The target was the large ribosomal subunit protein bL21 from a Peregrinibacteria bacterium, or possibly one domain of it. The site lay across several strands and adjoining loops, where hydrophobic side chains sat among charged and polar ones.

Target sequence: MIEFAGLKFKEFIMYAIIEDGAHQYKIEKGEILCLESKDIEEGKKFEIKQVLLVMDDKKTEIGAPFVSYTVELKVLRHFRGDKLRIFKKKAKKRYERVQGHRQNYTEVEVLSIKASK

Starting binder, an antibody Fv: VH: DVQLQESGPSLVKPSQTLSLTCSVTGDYTTITLSSWIRKFPGNRLEYMGFVILDDFTIYNPSLKSRISITRDTSKNQYYLDLNSVTTEDTATYYCANNLGAYWGQGTLVTVSA VL: DIVLTQSPATLSVTPGNSVSLSCRASQSVESSLHWYQQKSHESPRLLIKYASELQSGIPSRFSGSGSGTDFTLSINSVETEDFGMYFCQQTYSPPMTFGGGTKLEIK

Backbone model:
């Protein structure tokens, strides 16, 4: 609920559930999220059509498994994730072992969620 | 393929909580909308609600003070809890996925003293 | 709540003939109207999604039409396995609701 000059506004928010690889994400326009690595240049846009559900304040569309919607995304950057290393233990002197699997990620911005007709 | 199976008590006393489990076999990652639907005597169907992911729920307003739908993806299960039942909650309870492409077999729950 | 009214309540038909079942919504559901079959002692089975899309594995003698408030399920050349209950469902606006059903029976 957004309030301005004594008036109350309820901002319209559309949600989608997308599937990308083995993962599912709840997203909305303007959200920034991290996906598994994409071979797409920073600043470029791409689409996801594996949209499982779309909901807003007026209607719900449910896929079996996909609805006819397209999510447009913009690549912001690529990076590799790390397991958290405990650096506050600086007294843990010479015995430091880096473990874990580093994943490659692509940070994206959701530009739009639109019907594909 | 995905198969759903309801489990839980067939008889519950008034004022108690009805608790049911839906067990999912197959590729659970394609099920986003985990639903409970019930069929009353006389063939009336009621959509009770759903959960998506782990924590985003929509309940039928007629039930929202009494209903809880939760899921545990590590067990491939999701659950119905219906509090403070009365004899009017006697029905066959179904779990179903997304847009009803798959349904459990249904379980009759009788609410009686 | 969006009320779905199915008519007729019972429809008697001789196998080989064609039938149409009606579902009317109390307000527009656009195309978010789905059809299910339920035979005795079985779970519902999705036949038609989004008014007209045939679900995978459903015989082509089933078809759906309509949008907005008026919807029709058609069965061409009814077969003996088609007898049972038919329900419409809207998923346009929560709460999702079902119609009261049409019983399809042998004449």
């Amino acid at each position: 609920m957004i309030e301005f000059a004594g008036l109350k506004f309820k901002e319209f928010i559309m949600y989608a559930i997308i599937e990308d690889g083995a993962h599912q994400y709840k997203i909305e326009k303007g959200e920034i999220l991290c996906l598994e690595s994409k071979d797409i240049e920073e600043g470029k846009k791409f689409e996801i059509k594996q949209v499982l559900l779309v909901m807003d304040d007026k209607k719900t569309e449910i896929g079996a498994p996909f609805v006819s919607y397209t999510v447009e995304l913009k690549v912001l950057r690529h990076f590799r994730g790390d397991k958290l290393r405990i650096f506050k233990k600086k007294a843990k002197k010479r015995y430091e072992r880096v473990q874990g699997h580093r994943q490659n990620y692509t940070e994206v911005e959701v530009l739009s969620i639109k019907a594909s007709k | 393929d995905v198969q759903l199976q309801e489990s839980g008590p067939s008889l519950v006393k008034p004022s108690q909580t009805l608790s049911l489990t839906c067990s999912v076999t197959g590729d659970y990652t394609t099920i986003t909308l985990s639903s409970w639907i019930r069929k009353f005597p006389g063939n009336r169907l009621e959509y009770m609600g759903f959960v998506i992911l782990d924590d985003f729920t929509i309940y039928n307003p007629s039930l929202k003070s009494r209903i809880s739908i939760t899921r545990d993806t590590s067990k491939n299960q999701y659950y119905l809890d219906l509090n403070s039942v009365t004899t009017e909650d006697t029905a066959t309870y179904y779990c179903a996925n997304n847009l009803g492409a798959y349904w459990g077999q249904g379980t009759l729950v009788t609410v009686s003293a | 709540d969006i009320v779905l009214t199915q008519s007729p309540a019972t429809l008697s038909v001789t196998p080989g003939n064609s039938v149409s079942l009606s579902c009317r919504a109390s307000q527009s559901v656009e195309s978010s109207l789905h059809w299910y079959q339920q035979k005795s002692h079985e779970s519902p089975r999705l036949l038609i999604k989004y008014a007209s899309e045939l679900q995978s594995g459903i015989p082509s003698r089933f078809s759906g039409s309509g949008s907005g408030t008026d919807f029709t399920l058609s069965i061409n050349s009814v077969e003996t396995e088609d007898f049972g209950m038919y329900f419409c469902q809207q998923t346009y606006s929560p709460p999702m609701t079902f119609g009261g059903g049409t019983k399809l029976e042998i004449k």

All structures and binding effects described here were predicted by computation, and none was measured. Binder residues carry H: for the heavy chain or L: for the light chain, while target residues have no prefix. Numbering runs sequentially along each chain and follows no antibody scheme.

In the starting design, the heavy chain covered Ile17, Lys26, Leu52 and Met55, the light chain ran along the stretch from Lys59 to Ala64, and both met at Ile62. Each mutant was made from, and compared with, the current lead, initially this design.

Mutant 1 combined H:Tyr28Ser in CDR-H1 with L:Ser93Asp in CDR-L3. The tyrosine had no consistent target contact, and the serine only grazed Lys58. The pair was disfavored by the calculation. No reliable pose emerged, so contacts could not explain the decline.

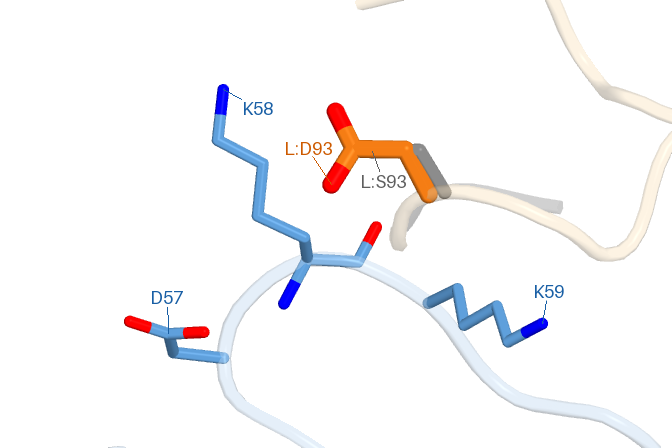
L:Ser93Asp is shown near Asp57, Lys58 and Lys59, with the old side chain gray, the new one orange and target residues blue. In every panel, a dashed line is a polar contact in that particular model; the text goes by what most predictions agree on, which may be fewer bonds.

Mutant 2 changed two neighbors in CDR-H3, with H:Asn98Ile and H:Leu99Asn. The asparagine had brushed Ile62, Gly63 and Pro65, while the leucine rested against Ile62. This mutant was less likely to bind, by the model. H:Ile98 now met Ile62, H:Asn99 hydrogen-bonded to the Gly63 backbone, and L:Lys49 leaned on Ala64. However, H:Thr32, H:Leu33 and H:Leu53 lost their packing against Leu52, Ile62 and Ile17, respectively, which may have outweighed those gains.

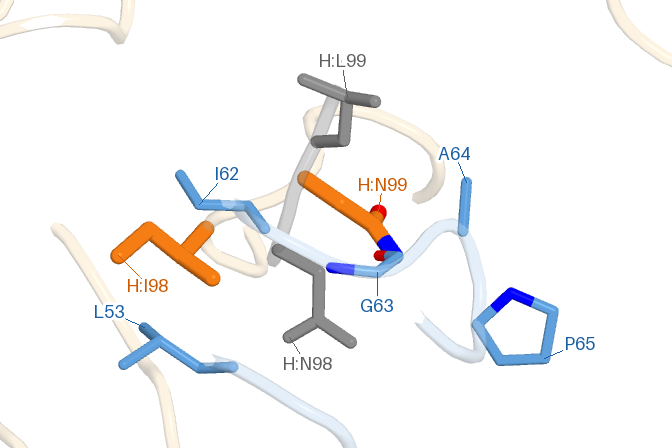
H:Leu99Asn and H:Asn98Ile are shown with Leu53 and Ile62 through Pro65.

Mutant 3 put two lysines into CDR-H1, H:Ile31Lys and H:Thr32Lys. The isoleucine had skimmed Gln24, and the threonine lay against Ile17 and Leu52. The result was about level by the score, and the lead was unchanged. H:Lys31 stayed peripheral, but H:Lys32 formed a salt bridge with Glu19, while H:Phe50 reached Leu53 and H:Ile52 reached Leu52. These gains perhaps offset the loss of the threonine's packing and of a backbone hydrogen bond from H:Thr29 to Gln24.

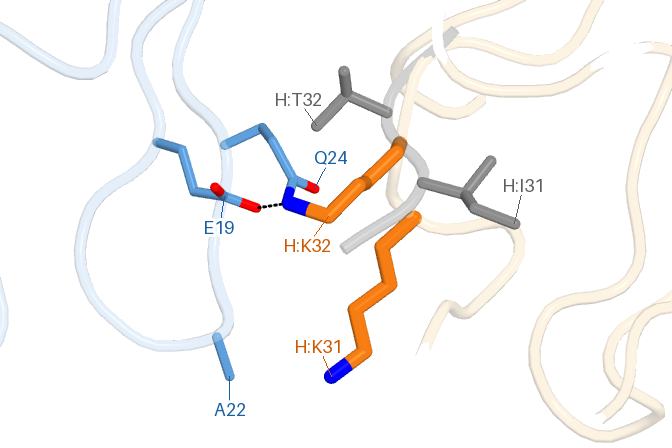
H:Thr32Lys and H:Ile31Lys appear near Glu19, Ala22 and Gln24, with the old binder laid onto the new pose.

Mutant 4 carried H:Asn98Asp and H:Leu99Ile, replacing the loosely engaged asparagine and the leucine on Ile62. It was expected to be a weaker binder. H:Asp98 lay against Ala64 and Pro65, and H:Ile99 spanned Ile62 to Ala64, so lost contact was not the explanation. A carboxylate beside nonpolar groups may have been costly to strip of water, or the beta-branched isoleucine may have strained the loop.

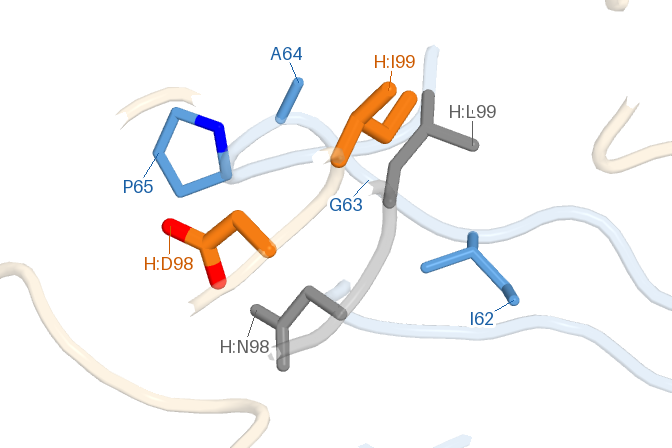
H:Leu99Ile and H:Asn98Asp are drawn beside Ile62, Gly63, Ala64 and Pro65.

Mutant 5 paired H:Thr30Leu, at a CDR-H1 position in faint contact with Gln24, with H:Leu99Gly, which removed the side chain resting on Ile62. It was neither favored nor disfavored by the calculation and was not kept. H:Leu30 found no steady partner, and H:Gly99 only skirted Gly63 to Pro65. H:Phe50 settled onto Leu53 and Ile62, and H:Phe56 onto Ile17. That aromatic packing plausibly compensated for losing the H:Thr29 hydrogen bond, the H:Leu33 contact with Ile62 and the salt bridge from L:Glu30 to Lys59.

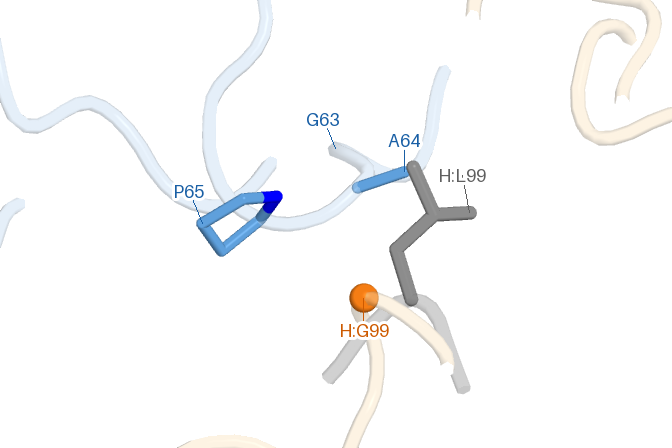
H:Leu99Gly appears with Gly63, Ala64 and Pro65, the old binder superimposed on the new pose.

Mutant 6 joined H:Thr30Leu to L:Tyr50Met in CDR-L2. The threonine had little hold on Gln24, whereas the tyrosine hydrogen-bonded to the Ile62 backbone. The mutant was far inferior by the score and could not be placed with confidence. Since H:Thr30Leu had been tolerated in mutant 5, the likelier cause was methionine, which lacks tyrosine's ring and hydroxyl, though it was not tested alone.

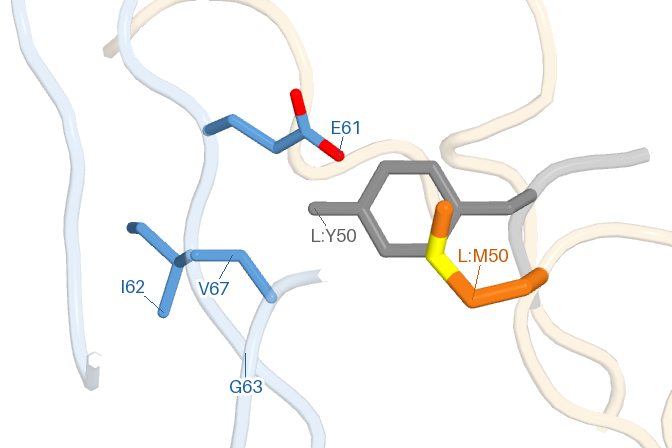
L:Tyr50Met is shown with Glu61, Ile62, Gly63 and Val67.

Mutant 7 introduced H:Thr32His and L:Ser93Glu, where threonine had contacted Ile17 and Leu52 and serine had grazed Lys58. It was less likely to bind, by the model. Its pose was uncertain, so a poor fit of the larger, polar histidine against those hydrophobic residues was only a guess.

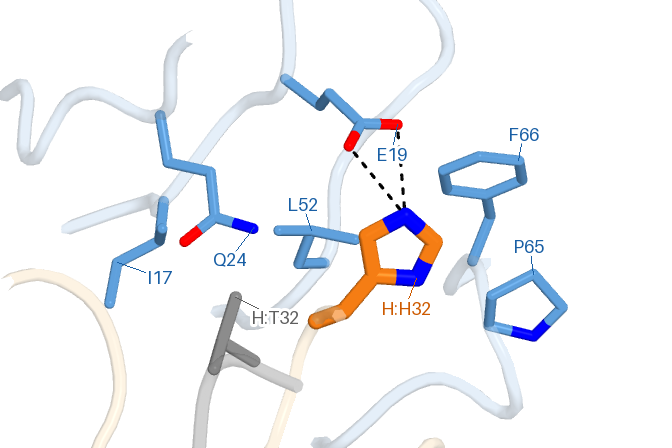
H:Thr32His is drawn among Ile17, Glu19, Gln24, Leu52, Pro65 and Phe66.

Mutant 8 placed an aromatic residue in each CDR3, with H:Leu99Tyr and L:Pro94Phe. The leucine had sat on Ile62, and the proline scarcely reached Thr60. This mutant was expected to be a stronger binder and became the current lead. In a shifted pose, H:Tyr99 covered Ala64 and Pro65, while L:Phe94 lay against Thr60 and made a backbone-to-backbone hydrogen bond with it. Proline has no backbone NH, so replacing it may have eased pairing with this target strand. The gains at H:Phe50 and H:Phe56 and losses at H:Thr29, H:Leu33 and L:Glu30 matched those in mutant 5, so they probably did not explain the improvement alone.

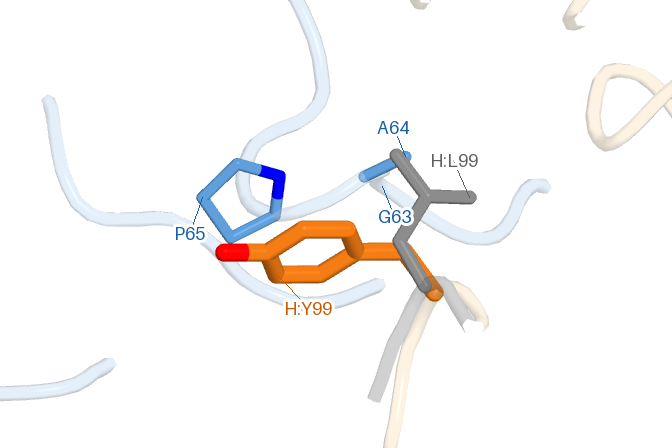
H:Leu99Tyr appears beside Gly63, Ala64 and Pro65, with the old binder laid onto the new pose.

Mutant 9 added H:Thr32Tyr and, in CDR-H2, H:Phe56Arg. In the current lead, the threonine contacted Gln24 and Leu52, and the phenylalanine lay across Ile17 and Lys26. The combination was strongly disfavored by the calculation and gave no dependable pose. Arginine would have brought positive charge near Lys26 while removing a ring from Ile17, and tyrosine may have been too bulky for the threonine's place.

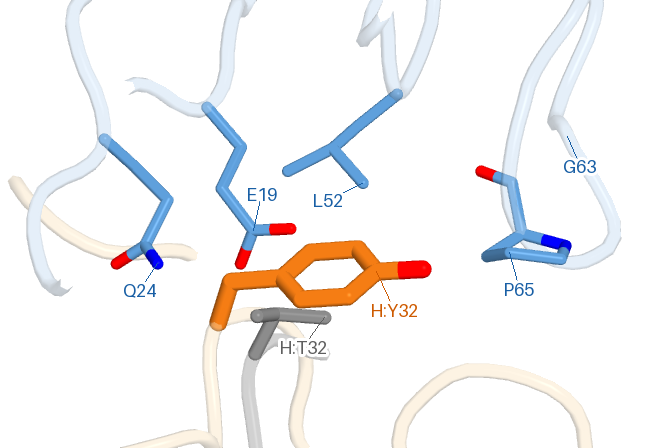
H:Thr32Tyr is shown near Glu19, Gln24 and Leu52, with the mutant laid onto the earlier design's pose.

Mutant 10 consisted of H:Phe50Tyr in CDR-H2 and H:Tyr99Ile. The phenylalanine had bridged Leu53 and Ile62, and the tyrosine had covered Ala64 and Pro65. It was much less likely to bind, by the model, and its placement was unresolved. A hydroxyl pushed into a hydrophobic contact was one plausible cost, and beta branching at H:99, as in mutant 4, was another.

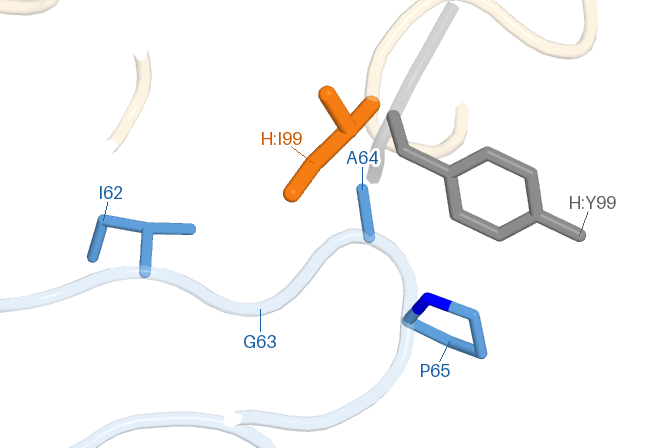
H:Tyr99Ile is drawn with Ile62 through Pro65, the mutant superimposed on the earlier design's pose.

Mutant 11 coupled H:Phe50Leu, at the same contact with Leu53 and Ile62, to L:Tyr92Gln. That CDR-L3 tyrosine had hydrogen-bonded to Lys59 and rested on Glu61. The mutant was expected to be a much weaker binder. No trustworthy structure resulted, but two smaller side chains may have left gaps where the rings had been.

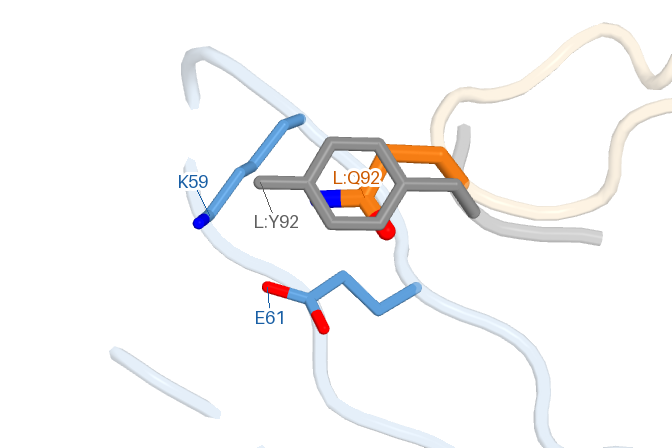
L:Tyr92Gln is shown beside Lys59 and Glu61.

Mutant 12 made the mutations H:Leu53Thr in CDR-H2 and L:Thr91Ser in CDR-L3. The leucine had contacted Ile17, Gln24 and Lys26, and the threonine had held Ile62 through packing and hydrogen bonds to its backbone. The result was far inferior by the score. H:Thr53 kept only Gln24, now with a hydrogen bond, and L:Ser91 merely brushed Thr60 to Ile62. L:Tyr50 left Ala64 and Phe66, and it, L:Lys49 and L:Tyr92 resumed their starting hydrogen bonds. Trimming nonpolar groups seemed to have let the light chain slip toward its earlier arrangement.

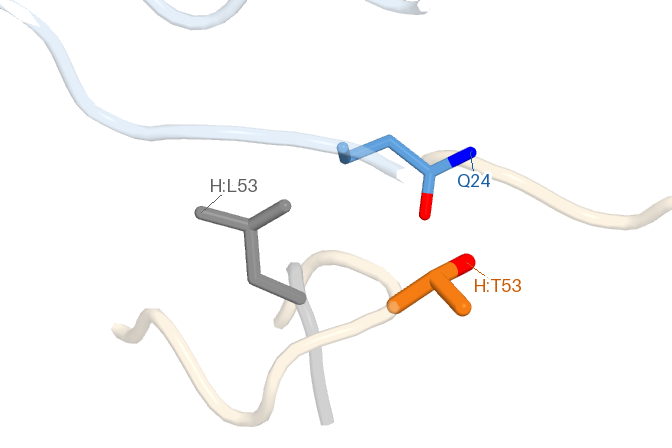
H:Leu53Thr appears with Gln24, the old binder laid onto the new pose.

Mutant 13 combined H:Asn98Ile with H:Tyr99Asn. The asparagine at H:98 by then had no regular target partner, while the tyrosine lay over Ala64 and Pro65. The pair was heavily disfavored by the calculation. With no reliable pose, contacts offered no explanation, though the same two residues had also fared poorly together in mutant 2.

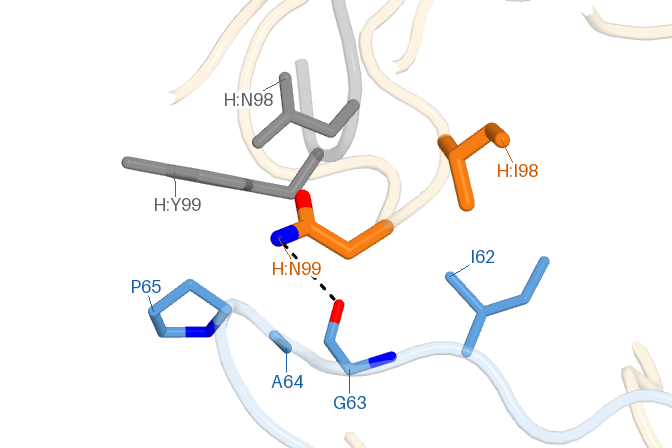
H:Tyr99Asn and H:Asn98Ile are drawn near Ile62, Gly63, Ala64 and Pro65.

Mutant 14 carried H:Phe56Trp, at the ring on Ile17 and Lys26, and L:His34Val, at a CDR-L1 position just within reach of Ala64. It was far less likely to bind, by the model, and could not be positioned confidently. Tryptophan may have been too large, or the histidine may have supported the neighboring loops.

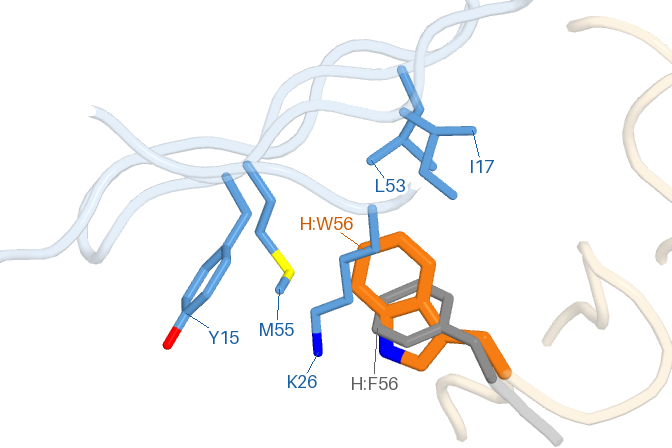
H:Phe56Trp is shown among Tyr15, Ile17, Lys26, Leu53 and Met55.

Mutant 15 paired H:Phe50Val with L:Ser32Ala in CDR-L1. The phenylalanine had spanned Leu53 and Ile62, and the serine had lightly met Glu61. This mutant was expected to be a far weaker binder. Its pose was undetermined, but valine was probably too short to replace the ring. All three substitutions of H:Phe50 had accompanied large declines, although each came with a second mutation.

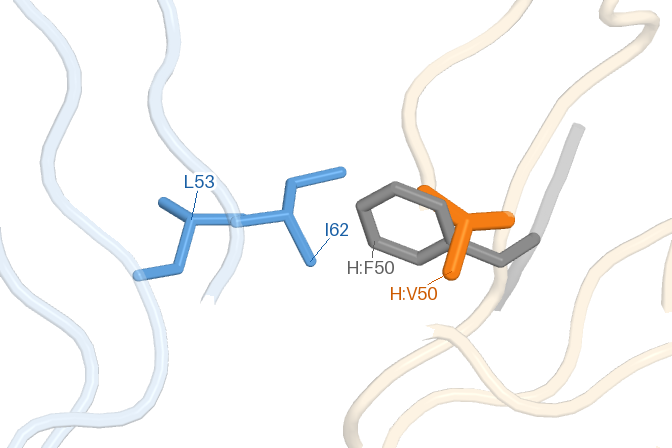
H:Phe50Val is drawn with Leu53 and Ile62.

Mutant 16 brought together H:Ile58Leu in CDR-H2 and H:Tyr99Asn. The isoleucine had grazed Met55 and Thr60, and the tyrosine had covered Ala64 and Pro65. The mutant was superior by the score and became the current lead. H:Leu58 pressed against Thr60, while H:Asn99 kept contact with Ala64 and hydrogen-bonded to the Gly63 backbone, a natural partner for a small amide. The contrast with mutants 2 and 13 suggested that H:Ile98 had been the liability there, although H:Leu58 could also have made the difference.

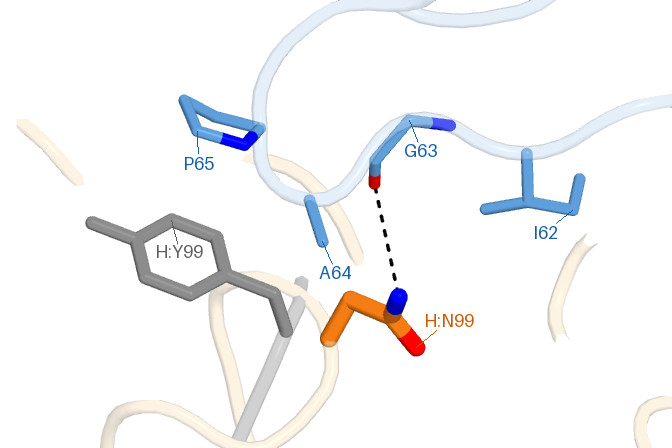
H:Tyr99Asn is shown beside Ile62, Gly63, Ala64 and Pro65.

Mutant 17 introduced H:Gly100Arg in CDR-H3 along with L:Ser93Asp. The glycine had no lasting target contact, and the serine now rested against Lys59. The pair was favored by the calculation, and both mutations passed into the current lead. H:Arg100 only skimmed Gly63, while L:Asp93 stayed against Lys59 and added a hydrogen bond to the Thr60 backbone. H:Thr32 gained packing with Gln24, H:Asn99 with Pro65 and L:Phe94 with Ile62, whereas H:Leu58 lost it with Thr60 and L:Thr91 with Ile62. A negative charge near Lys59 may have helped, though no salt bridge appeared. The opposite outcome in mutant 1 could reflect the earlier pose or the different partner mutation.

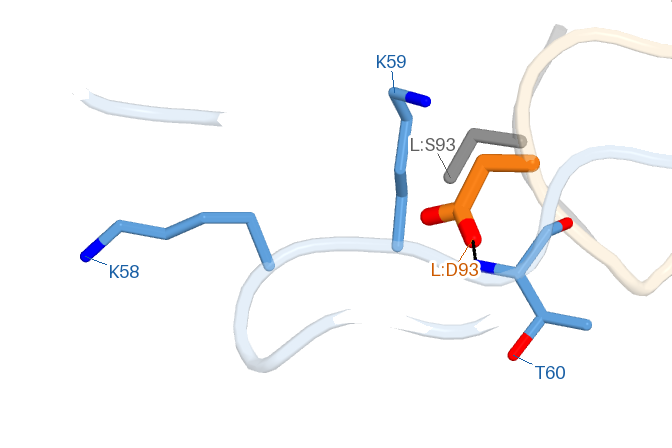
L:Ser93Asp is drawn with Lys58, Lys59 and Thr60.

Mutant 18 tested H:Thr32His with L:Phe94Tyr. The threonine had leaned on Gln24, and the phenylalanine had contacted Thr60 and Ile62 while pairing with the Thr60 backbone. It was much less likely to bind, by the model. L:Tyr94 preserved the phenylalanine's contacts, and H:His32 lay against Glu19 and hydrogen-bonded to it. These contacts did not explain so large a drop, though burying extra polar groups may have contributed.

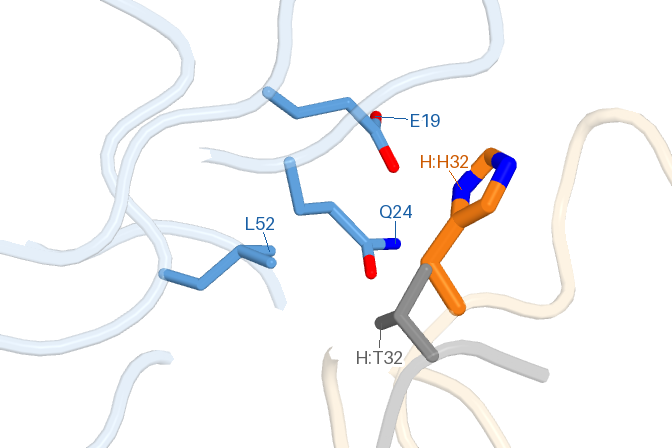
H:Thr32His is shown near Glu19, Gln24 and Leu52.

The best design overall was mutant 17, which differed from the start by H:Ile58Leu, H:Leu99Asn, H:Gly100Arg, L:Ser93Asp and L:Pro94Phe. It was far superior to the starting design by the score, and its interface was predicted with confidence.

Final sequence: VH: DVQLQESGPSLVKPSQTLSLTCSVTGDYTTITLSSWIRKFPGNRLEYMGFVILDDFTLYNPSLKSRISITRDTSKNQYYLDLNSVTTEDTATYYCANNNRAYWGQGTLVTVSA VL: DIVLTQSPATLSVTPGNSVSLSCRASQSVESSLHWYQQKSHESPRLLIKYASELQSGIPSRFSGSGSGTDFTLSINSVETEDFGMYFCQQTYDFPMTFGGGTKLEIK

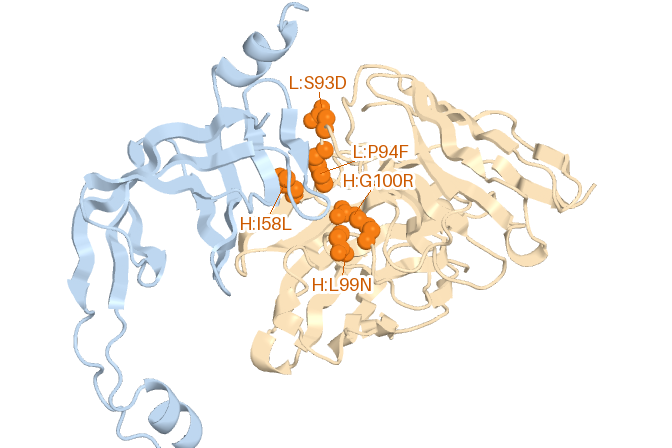
The whole final complex is shown with the target pale blue, the binder pale orange and side chains that differ from the start as orange spheres.

The predictions favored a binder that satisfied the target's backbone from Thr60 to Phe66. L:Thr91 and L:Phe94 paired backbone to backbone with Ile62 and Thr60, L:Asp93 also bonded to Thr60, and L:Tyr50 bonded to Ala64 and Phe66. Alongside them, L:Tyr92 and L:Asp93 lay against Lys59, and L:Ser32 hydrogen-bonded to Glu61. At H:99, facing Ala64 and Pro65, both tyrosine and asparagine featured in improvements.

They also favored hydrophobic cover for the strands: H:Phe50 on Leu53 and Ile62, L:Phe94 and L:Met96 on Ile62, and H:Ile52, H:Leu53 and H:Phe56 over the patch formed by Tyr15, Ile17, Gln24 and Lys26, with the small H:Thr32 beside Gln24.

Because mutations always came in pairs, the things to avoid remained inferences. The predictions went against mutants that replaced the rings at H:50, H:56, L:50 or L:92, shortened H:Leu53 and L:Thr91 together, put histidine or tyrosine at H:32, or placed isoleucine at H:98 or H:99.